The target is a heavy metal transport/detoxification protein from Myxococcota.

Target sequence, possibly a single domain: MCTTNERREITLDVQGMTCAICAQRVSGALRAVDGVLEVQVQVREGRATVSHSGASTDALIHALERVGYTAAQAA

Starting nanobody, numbered sequentially along the chain: QVQLQESGGGLVQAGGSLRLSCAVSGSTSSVLLTGWYRQAPGKQREFVASILSDGFTFYRDSVKGRFTISRDNAKNTVYLQMNSLKPEDTAVYYCNADARDPYDPDDVVDYWGQGTQVTVSS

Computed backbone of the complex, before any changes:
């Protein structure tokens, strides 16, 4: 098992994120996923940038689905 | 501006309980998400729990069922009830709040408290 100090970044396209409270629900859901270190939300772009160490992309997408948002990894 | 003051930390034996408080002052109506992070020596800061302004809660999986986050709107205070404490819960616990920037409503600003030490002895 590798050490847990590796830091990676993933950007998600998030549909339906149109206001500050929506953005904070997205941010809160993502922050709760194991391995997530920081979340930045770009409301106007409909994107969330996640800094993580070992977080699963599928876990991130599922966390957003549980709070009502569809997301996919951005190119 | 938002100010955060943590309290309630201390030394407790494994299996015990503590309640942390985060008193929120200043521009409290701008606060959207309040929560707790913790950091043990030599480790990265990690999320513990948070509560959205509409009452929705989020928990780290390892604390679900043991920790409860709640808010008292009259006191502008967020609580973290920690039950069944384990030595691995030992850390400095930080209150964190995300608030709407009054000068750019599309921006959110993070605020942090100074932290409160929780030590769980075996």
């Amino acid at each position: 098992m590798c050490t847990t100090n590796e830091r990676r970044e993933i950007t998600l396209d998030v549909q339906g994120m149109t206001c500050a409270i929506c953005a904070q629900r997205v941010s809160g859901a993502l922050r709760a996923v194991d391995g997530v270190l920081e979340v930045q939300v770009q409301v106007r772009e409909g994107r969330a940038t996640v800094s993580h160490s070992g977080a699963s992309t599928d876990a991130l997408i599922h966390a957003l689905e549980r709070v009502g948002y569809t997301a996919a990894q951005a190119a | 501006q938002v100010q955060l003051q943590e309290s309630g930390g201390g030394l407790v034996q494994a299996g015990g309980s503590l309640r942390l408080s985060c008193a929120v002052s200043g521009s409290t109506s701008s606060v959207l998400l309040t929560g707790w992070y913790r950091q043990a020596p030599g480790k990265q800061r990690e999320f513990v729990a948070s509560i959205l302004s509409d009452g929705f809660t989020f928990y780290r999986d390892s604390v679900k069922g043991r920790f409860t986050i709640s808010r008292d709107n009259a006191k502008n205070t967020v609580y973290l009830q920690m039950n069944s404490l384990k030595p691995e819960d030992t850390a400095v616990y930080y209150c964190n709040a995300d608030a709407r920037d009054p000068y750019d409503p599309d921006d959110v600003v993070d605020y942090w408290g100074q932290g409160t030490q929780v030590t769980v002895s075996s």

All structures and binding outcomes here are computed predictions, with no measurements behind them.

## Mutant 1: D106→Y

The binder's D106, in CDR3, lies against target R44. How does a tyrosine fare there?

Prediction: It ranks better than the start and becomes the running best. Y106 keeps the contact with R44 and adds target V43, probably because its ring covers more nonpolar surface than aspartate can.

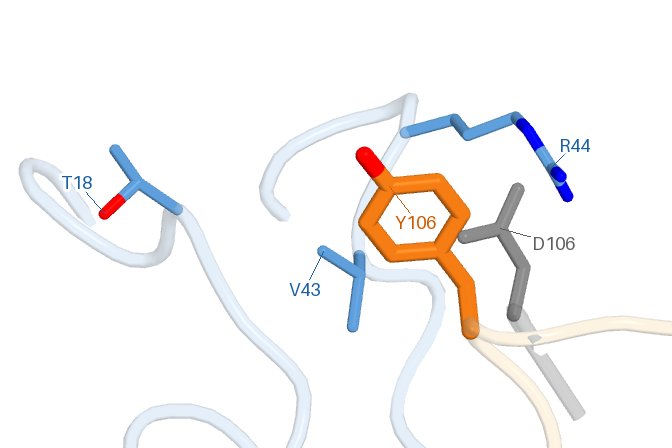
D106→Y near target T18, V43 and R44, with the old side chain gray, the new one orange and target residues blue. Here and below, any dashes link polar atoms that lie close in one sampled model; the text counts only contacts that most of the models share.

## Mutant 2: A99→S

The binder's A99, in CDR3, has no lasting contact with the target. Does adding a hydroxyl matter?

Prediction: The ranking is essentially unchanged, and A99 stays. Serine finds no partner on the target either.

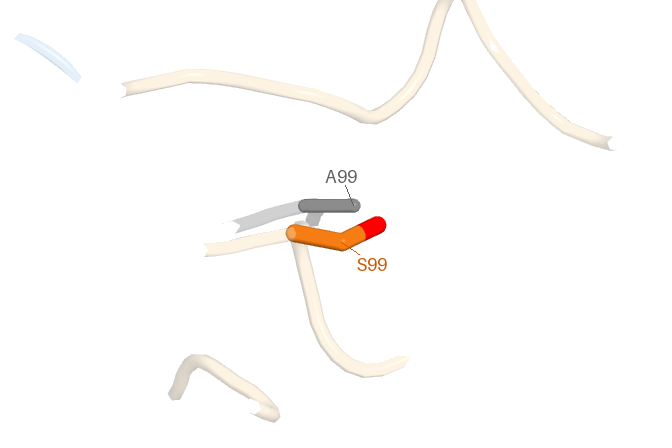
A99→S, with no target residue near enough to draw.

## Mutant 3: L32→F, F56→L, Y106→M

In the binder, L32 of CDR1 rests on target A20 and Q24, F56 of CDR2 on R25 and V67, and Y106 on V43 and R44. What happens when all three change?

Prediction: The mutant ranks far worse and is dropped. It has no reliable modelled pose, so the loss cannot be traced to any one replacement.

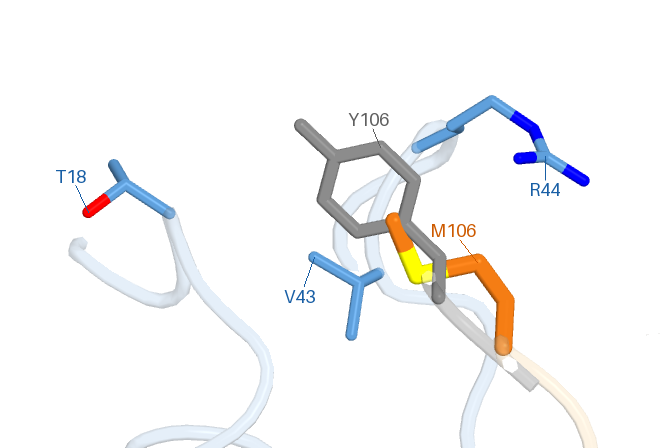
Y106→M with target T18, V43 and R44.

## Mutant 4: Y59→M

The binder's Y59, in CDR2, only grazes target A32. What does methionine do in its place?

Prediction: The calculation shows no clear preference, and Y59 is kept. Methionine grazes A32 too, suggesting that the ring is not essential.

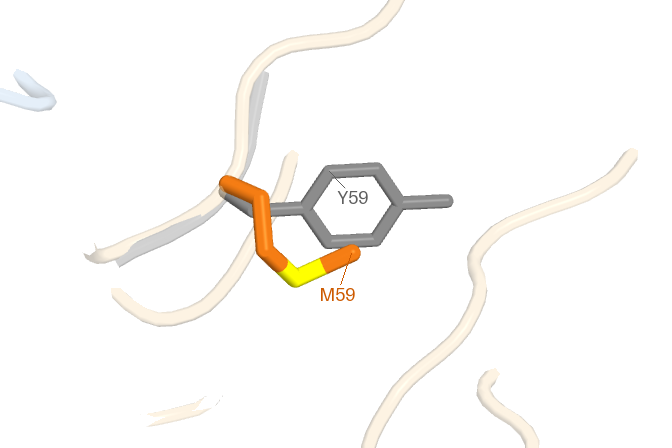
Y59→M, with no target residue close enough to show.

## Mutant 5: L33→Y

The binder's L33, in CDR1, lightly brushes target Q24, G28 and R31. How does a larger, aromatic side chain compare?

Prediction: It is strongly disfavored by the calculation, so L33 stays. Y33 lies against R31, but binder L32 loses target A20, binder L52 loses I21, and binder D98 loses its hydrogen bond to Q24. The ring may be too bulky, shifting the neighboring loops.

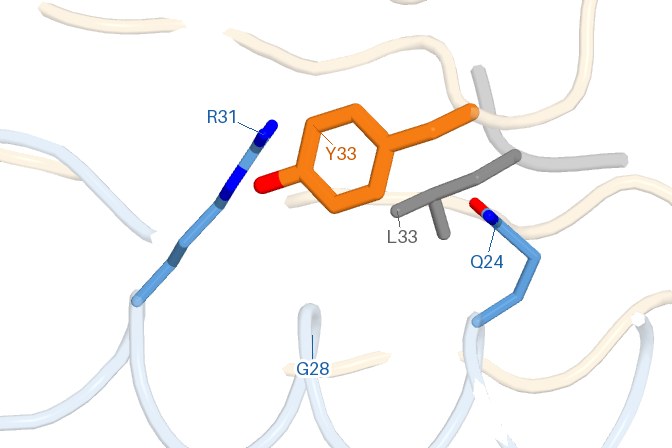
L33→Y with target Q24, G28 and R31.

## Mutant 6: F56→G, F58→Y, D98→Q

The binder's F56 contacts target R25 and V67, while F58, also in CDR2, covers R25, G28 and A29. Its D98, in CDR3, hydrogen-bonds to Q24 and forms a salt bridge with R31. Where does this combination rank?

Prediction: It comes out far behind and is discarded. G56 loses hold of the target, Q98 only skims Q24 and R31, and binder V108 leaves Q24. Y58 adds V67 and binder Y37 gains a hydrogen bond to R31, but these apparently cannot compensate. No replacement can be blamed individually.

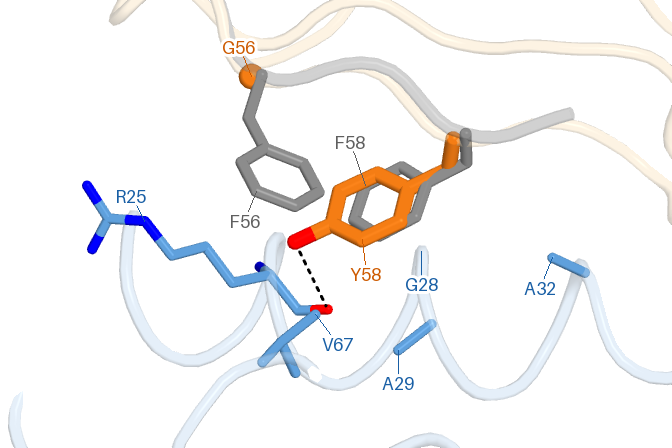
F58→Y and F56→G with target R25, G28, A29, A32 and V67.

## Mutant 7: D110→L

The binder's D110, in CDR3, makes no persistent target contact. What follows from trading its charge for a leucine?

Prediction: This is a predicted gain, and the running best now carries Y106 and L110. Leucine only brushes target R31, so the contacts do little to explain the result.

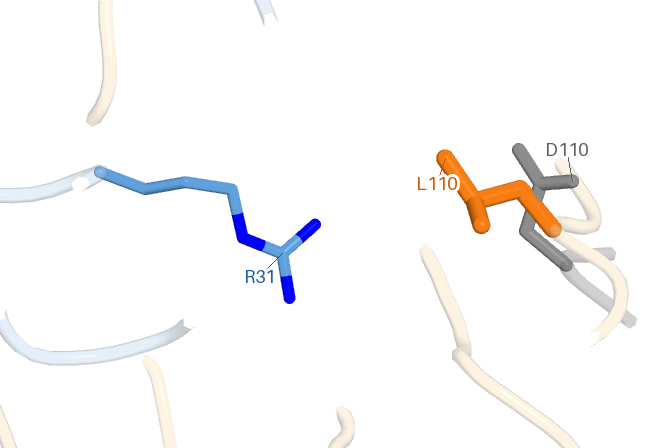
D110→L with target R31.

## Mutant 8: F58→L, P105→L, L110→E

The binder's F58 covers target R25, G28 and A29. In CDR3, P105 grazes A20 and L110 grazes R31. How do these replacements fare together?

Prediction: The result is a large predicted loss, and none is kept. L58 retains only G28, L105 has no stable contact, and E110 forms no salt bridge with nearby R31. Also gone are binder D98's hydrogen bond to Q24 and binder D104's salt bridge with R44. Reduced packing and a reshaped CDR3 could both contribute.

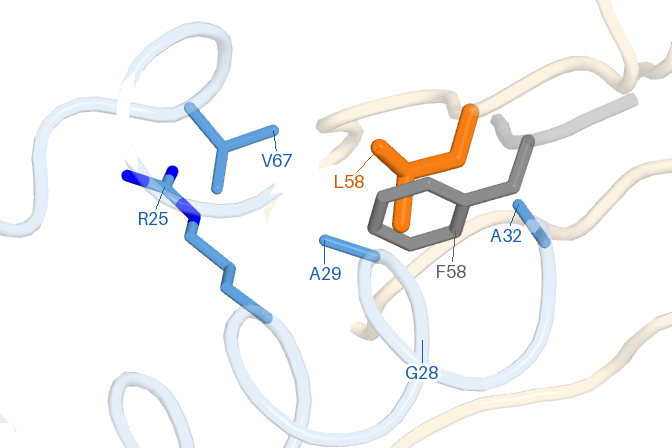
F58→L with target R25, G28, A29, A32 and V67.

## Mutant 9: D98→L

The binder's D98 sits against target Q24, hydrogen-bonds to it and pairs with the charge of R31. What does a nonpolar residue of similar size do?

Prediction: It ranks far worse, and D98 remains. No dependable pose emerges. Leucine's side chain can make neither polar interaction, which plausibly matters in these surroundings.

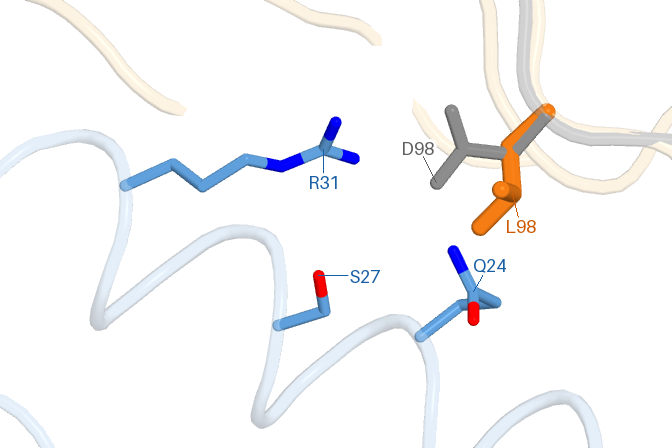
D98→L laid onto the earlier design's pose, with target Q24, S27 and R31.

## Mutant 10: L32→G

The binder's L32 rests on target A20 and Q24. What is the effect of removing its side chain?

Prediction: The mutant comes out behind and is set aside. G32 hardly reaches Q24, binder F56 and F58 both lose R25, and D98 now bonds to Q24 through its backbone instead of its side chain. New contacts, from binder F58 to V67 and binder R100 to A20, seem insufficient to offset the losses.

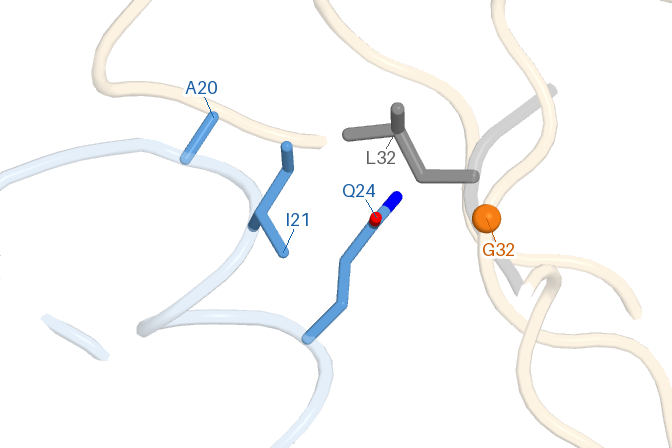
L32→G with target A20, I21 and Q24.

## Mutant 11: V108→I

The binder's V108, in CDR3, leans on target Q24. Does one extra carbon make a difference?

Prediction: Isoleucine is computed to be unfavorable, so valine stays. It leans on Q24 as well, and the contacts offer no explanation.

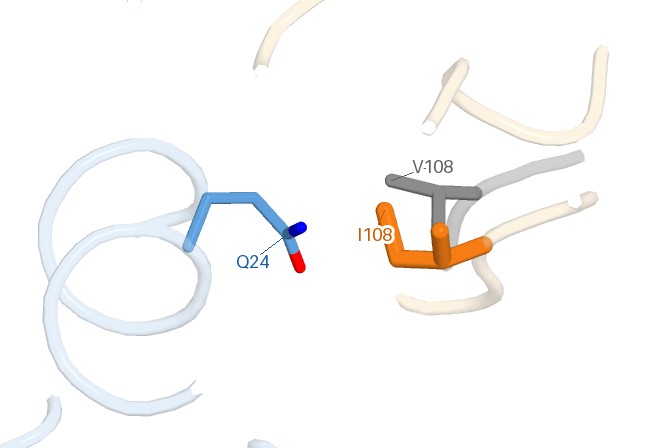
V108→I with target Q24.

## Mutant 12: N96→H

The binder's N96, in CDR3, just reaches target R31. How does histidine compare?

Prediction: It ranks worse and is not kept. H96 still only grazes R31. Binder F58 gains V67, but D98's hydrogen bond and V108's contact with target Q24 both disappear, suggesting that the ring disturbs CDR3.

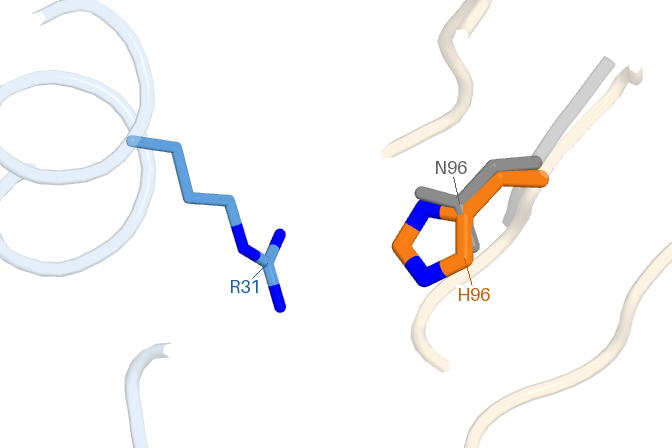
N96→H with target R31.

## Mutant 13: Y59→V

The binder's Y59 makes only glancing contact with target A32. What about a short, branched side chain?

Prediction: Valine is disfavored, and Y59 stays. The light contact with A32 vanishes. Since methionine kept it and ranked level, length may matter here more than aromaticity.

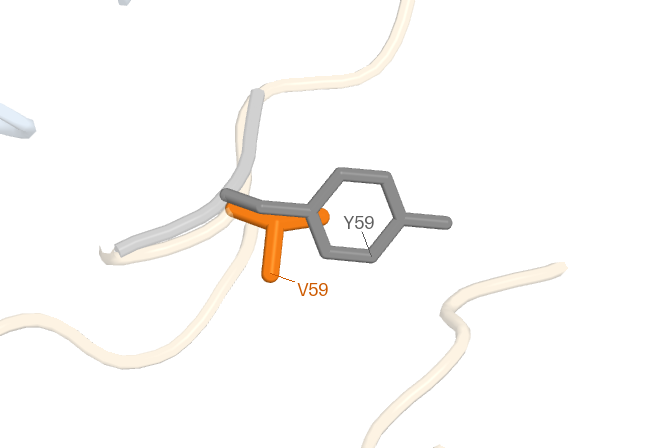
Y59→V, with no target residue within drawing range.

## Mutant 14: F56→K

The binder's F56 lies on target R25 and V67. How is a lysine received?

Prediction: It falls far behind the running best and is rejected. K56 still touches R25, but puts a positive charge beside it, and repulsion is a likely cause. Binder F58 shifts from R25 to V67, while D98's hydrogen bond and V108's contact with Q24 are lost.

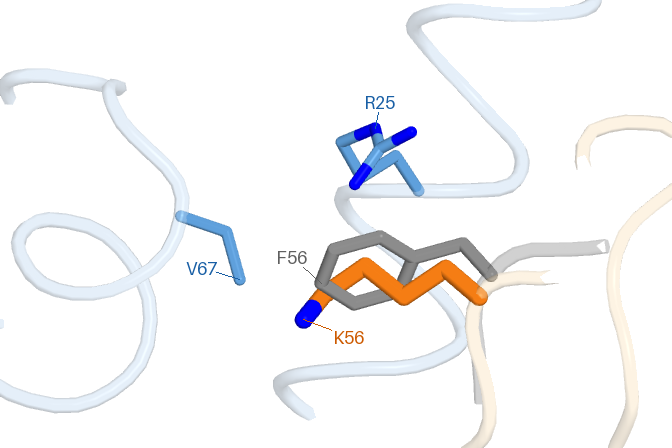
F56→K with target R25 and V67.

## Mutant 15: L33→Y, D54→E, P105→G

The binder's L33 brushes target Q24, G28 and R31, its D54 in CDR2 forms a salt bridge with R25, and P105 grazes A20. What comes of replacing all three?

Prediction: The calculation strongly disfavors the mutant, which yields no trustworthy pose and is dropped. L33→Y was a large loss alone and may suffice to explain this, leaving the other two replacements unresolved.

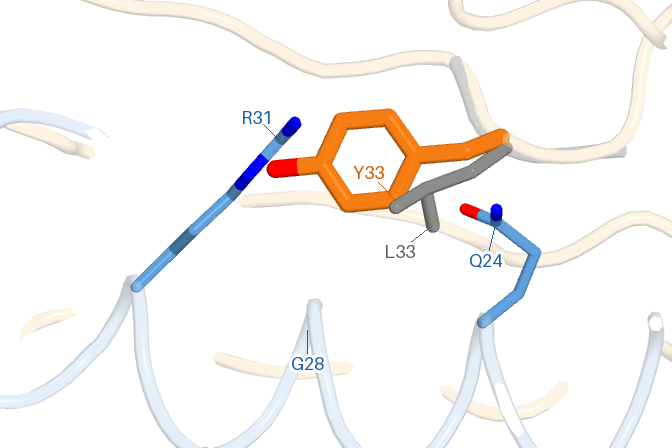
L33→Y with target Q24, G28 and R31.

## Mutant 16: L32→G, F56→L, D98→L

The binder's L32 contacts target A20 and Q24, F56 contacts R25 and V67, and D98 bonds to Q24 and R31. How does this set compare with the running best?

Prediction: It comes out ahead and becomes the running best, although L32→G and D98→L each ranked worse alone. L98 lies against Q24 and hydrogen-bonds to it through the backbone. G32 only skims Q24, and L56 only skims R25 and V67. Binder S30 gains a backbone hydrogen bond to Q24 and L33 settles onto S27 and G28, while F58 loses R25 and V108 loses Q24. Removing the side chain at 32 may let the loops reseat and accommodate L98, but only the combination can be credited.

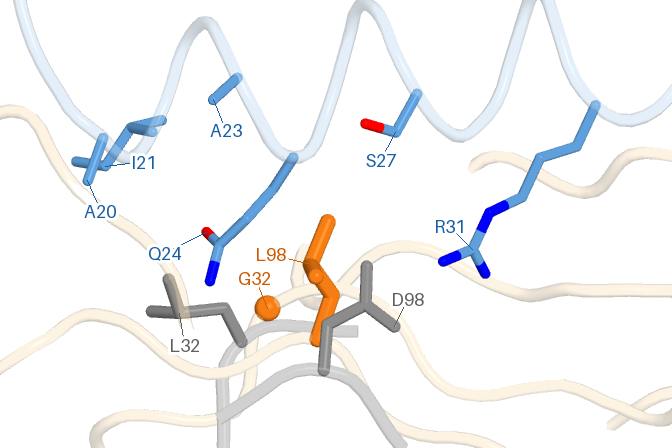
D98→L and L32→G with target A20, I21, A23, Q24, S27 and R31.

## What the predictions favor

The overall best is mutant 16, carrying L32→G, F56→L, D98→L, D106→Y and D110→L. It ranks far better than the start, and its interface is modelled with confidence.

Final sequence: QVQLQESGGGLVQAGGSLRLSCAVSGSTSSVGLTGWYRQAPGKQREFVASILSDGLTFYRDSVKGRFTISRDNAKNTVYLQMNSLKPEDTAVYYCNALARDPYDPYDVVLYWGQGTQVTVSS

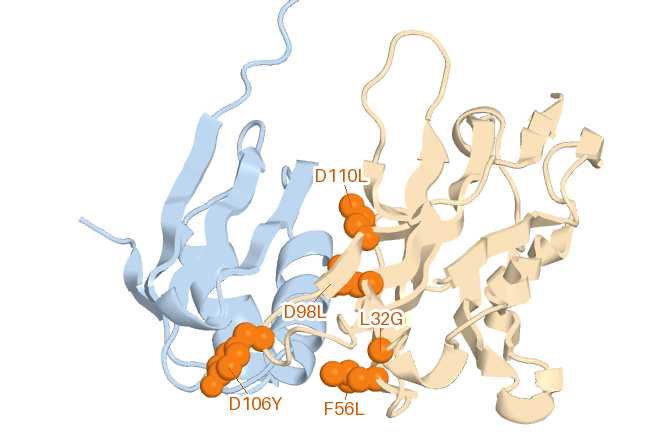
The final complex, with the target pale blue, the binder pale orange and side chains that differ from the start as orange spheres.

The predictions favor nonpolar cover for the target's helical surface: binder L33 on S27, G28 and R31, aromatic F58 on G28, A29, A32 and V67, framework F47 on R31 and A32, and V108 on A20 and A23. Tyrosine at binder 106 suits target T18, V43 and R44, and leucine is preferred to aspartate at 110.

The target's arginines take acidic or polar partners in the final model. Binder D54 pairs with R25, D104 pairs with R44, and Y37 and N96 hydrogen-bond to R31. Target Q24 bonds to the binder's backbone at S30 and L98, with leucine at 98 favored only in the company of G32 and L56.

The calculations argue against a positive charge at binder 56, extra bulk at 33, 96 or 108, valine at 59, and making either L32→G or D98→L alone.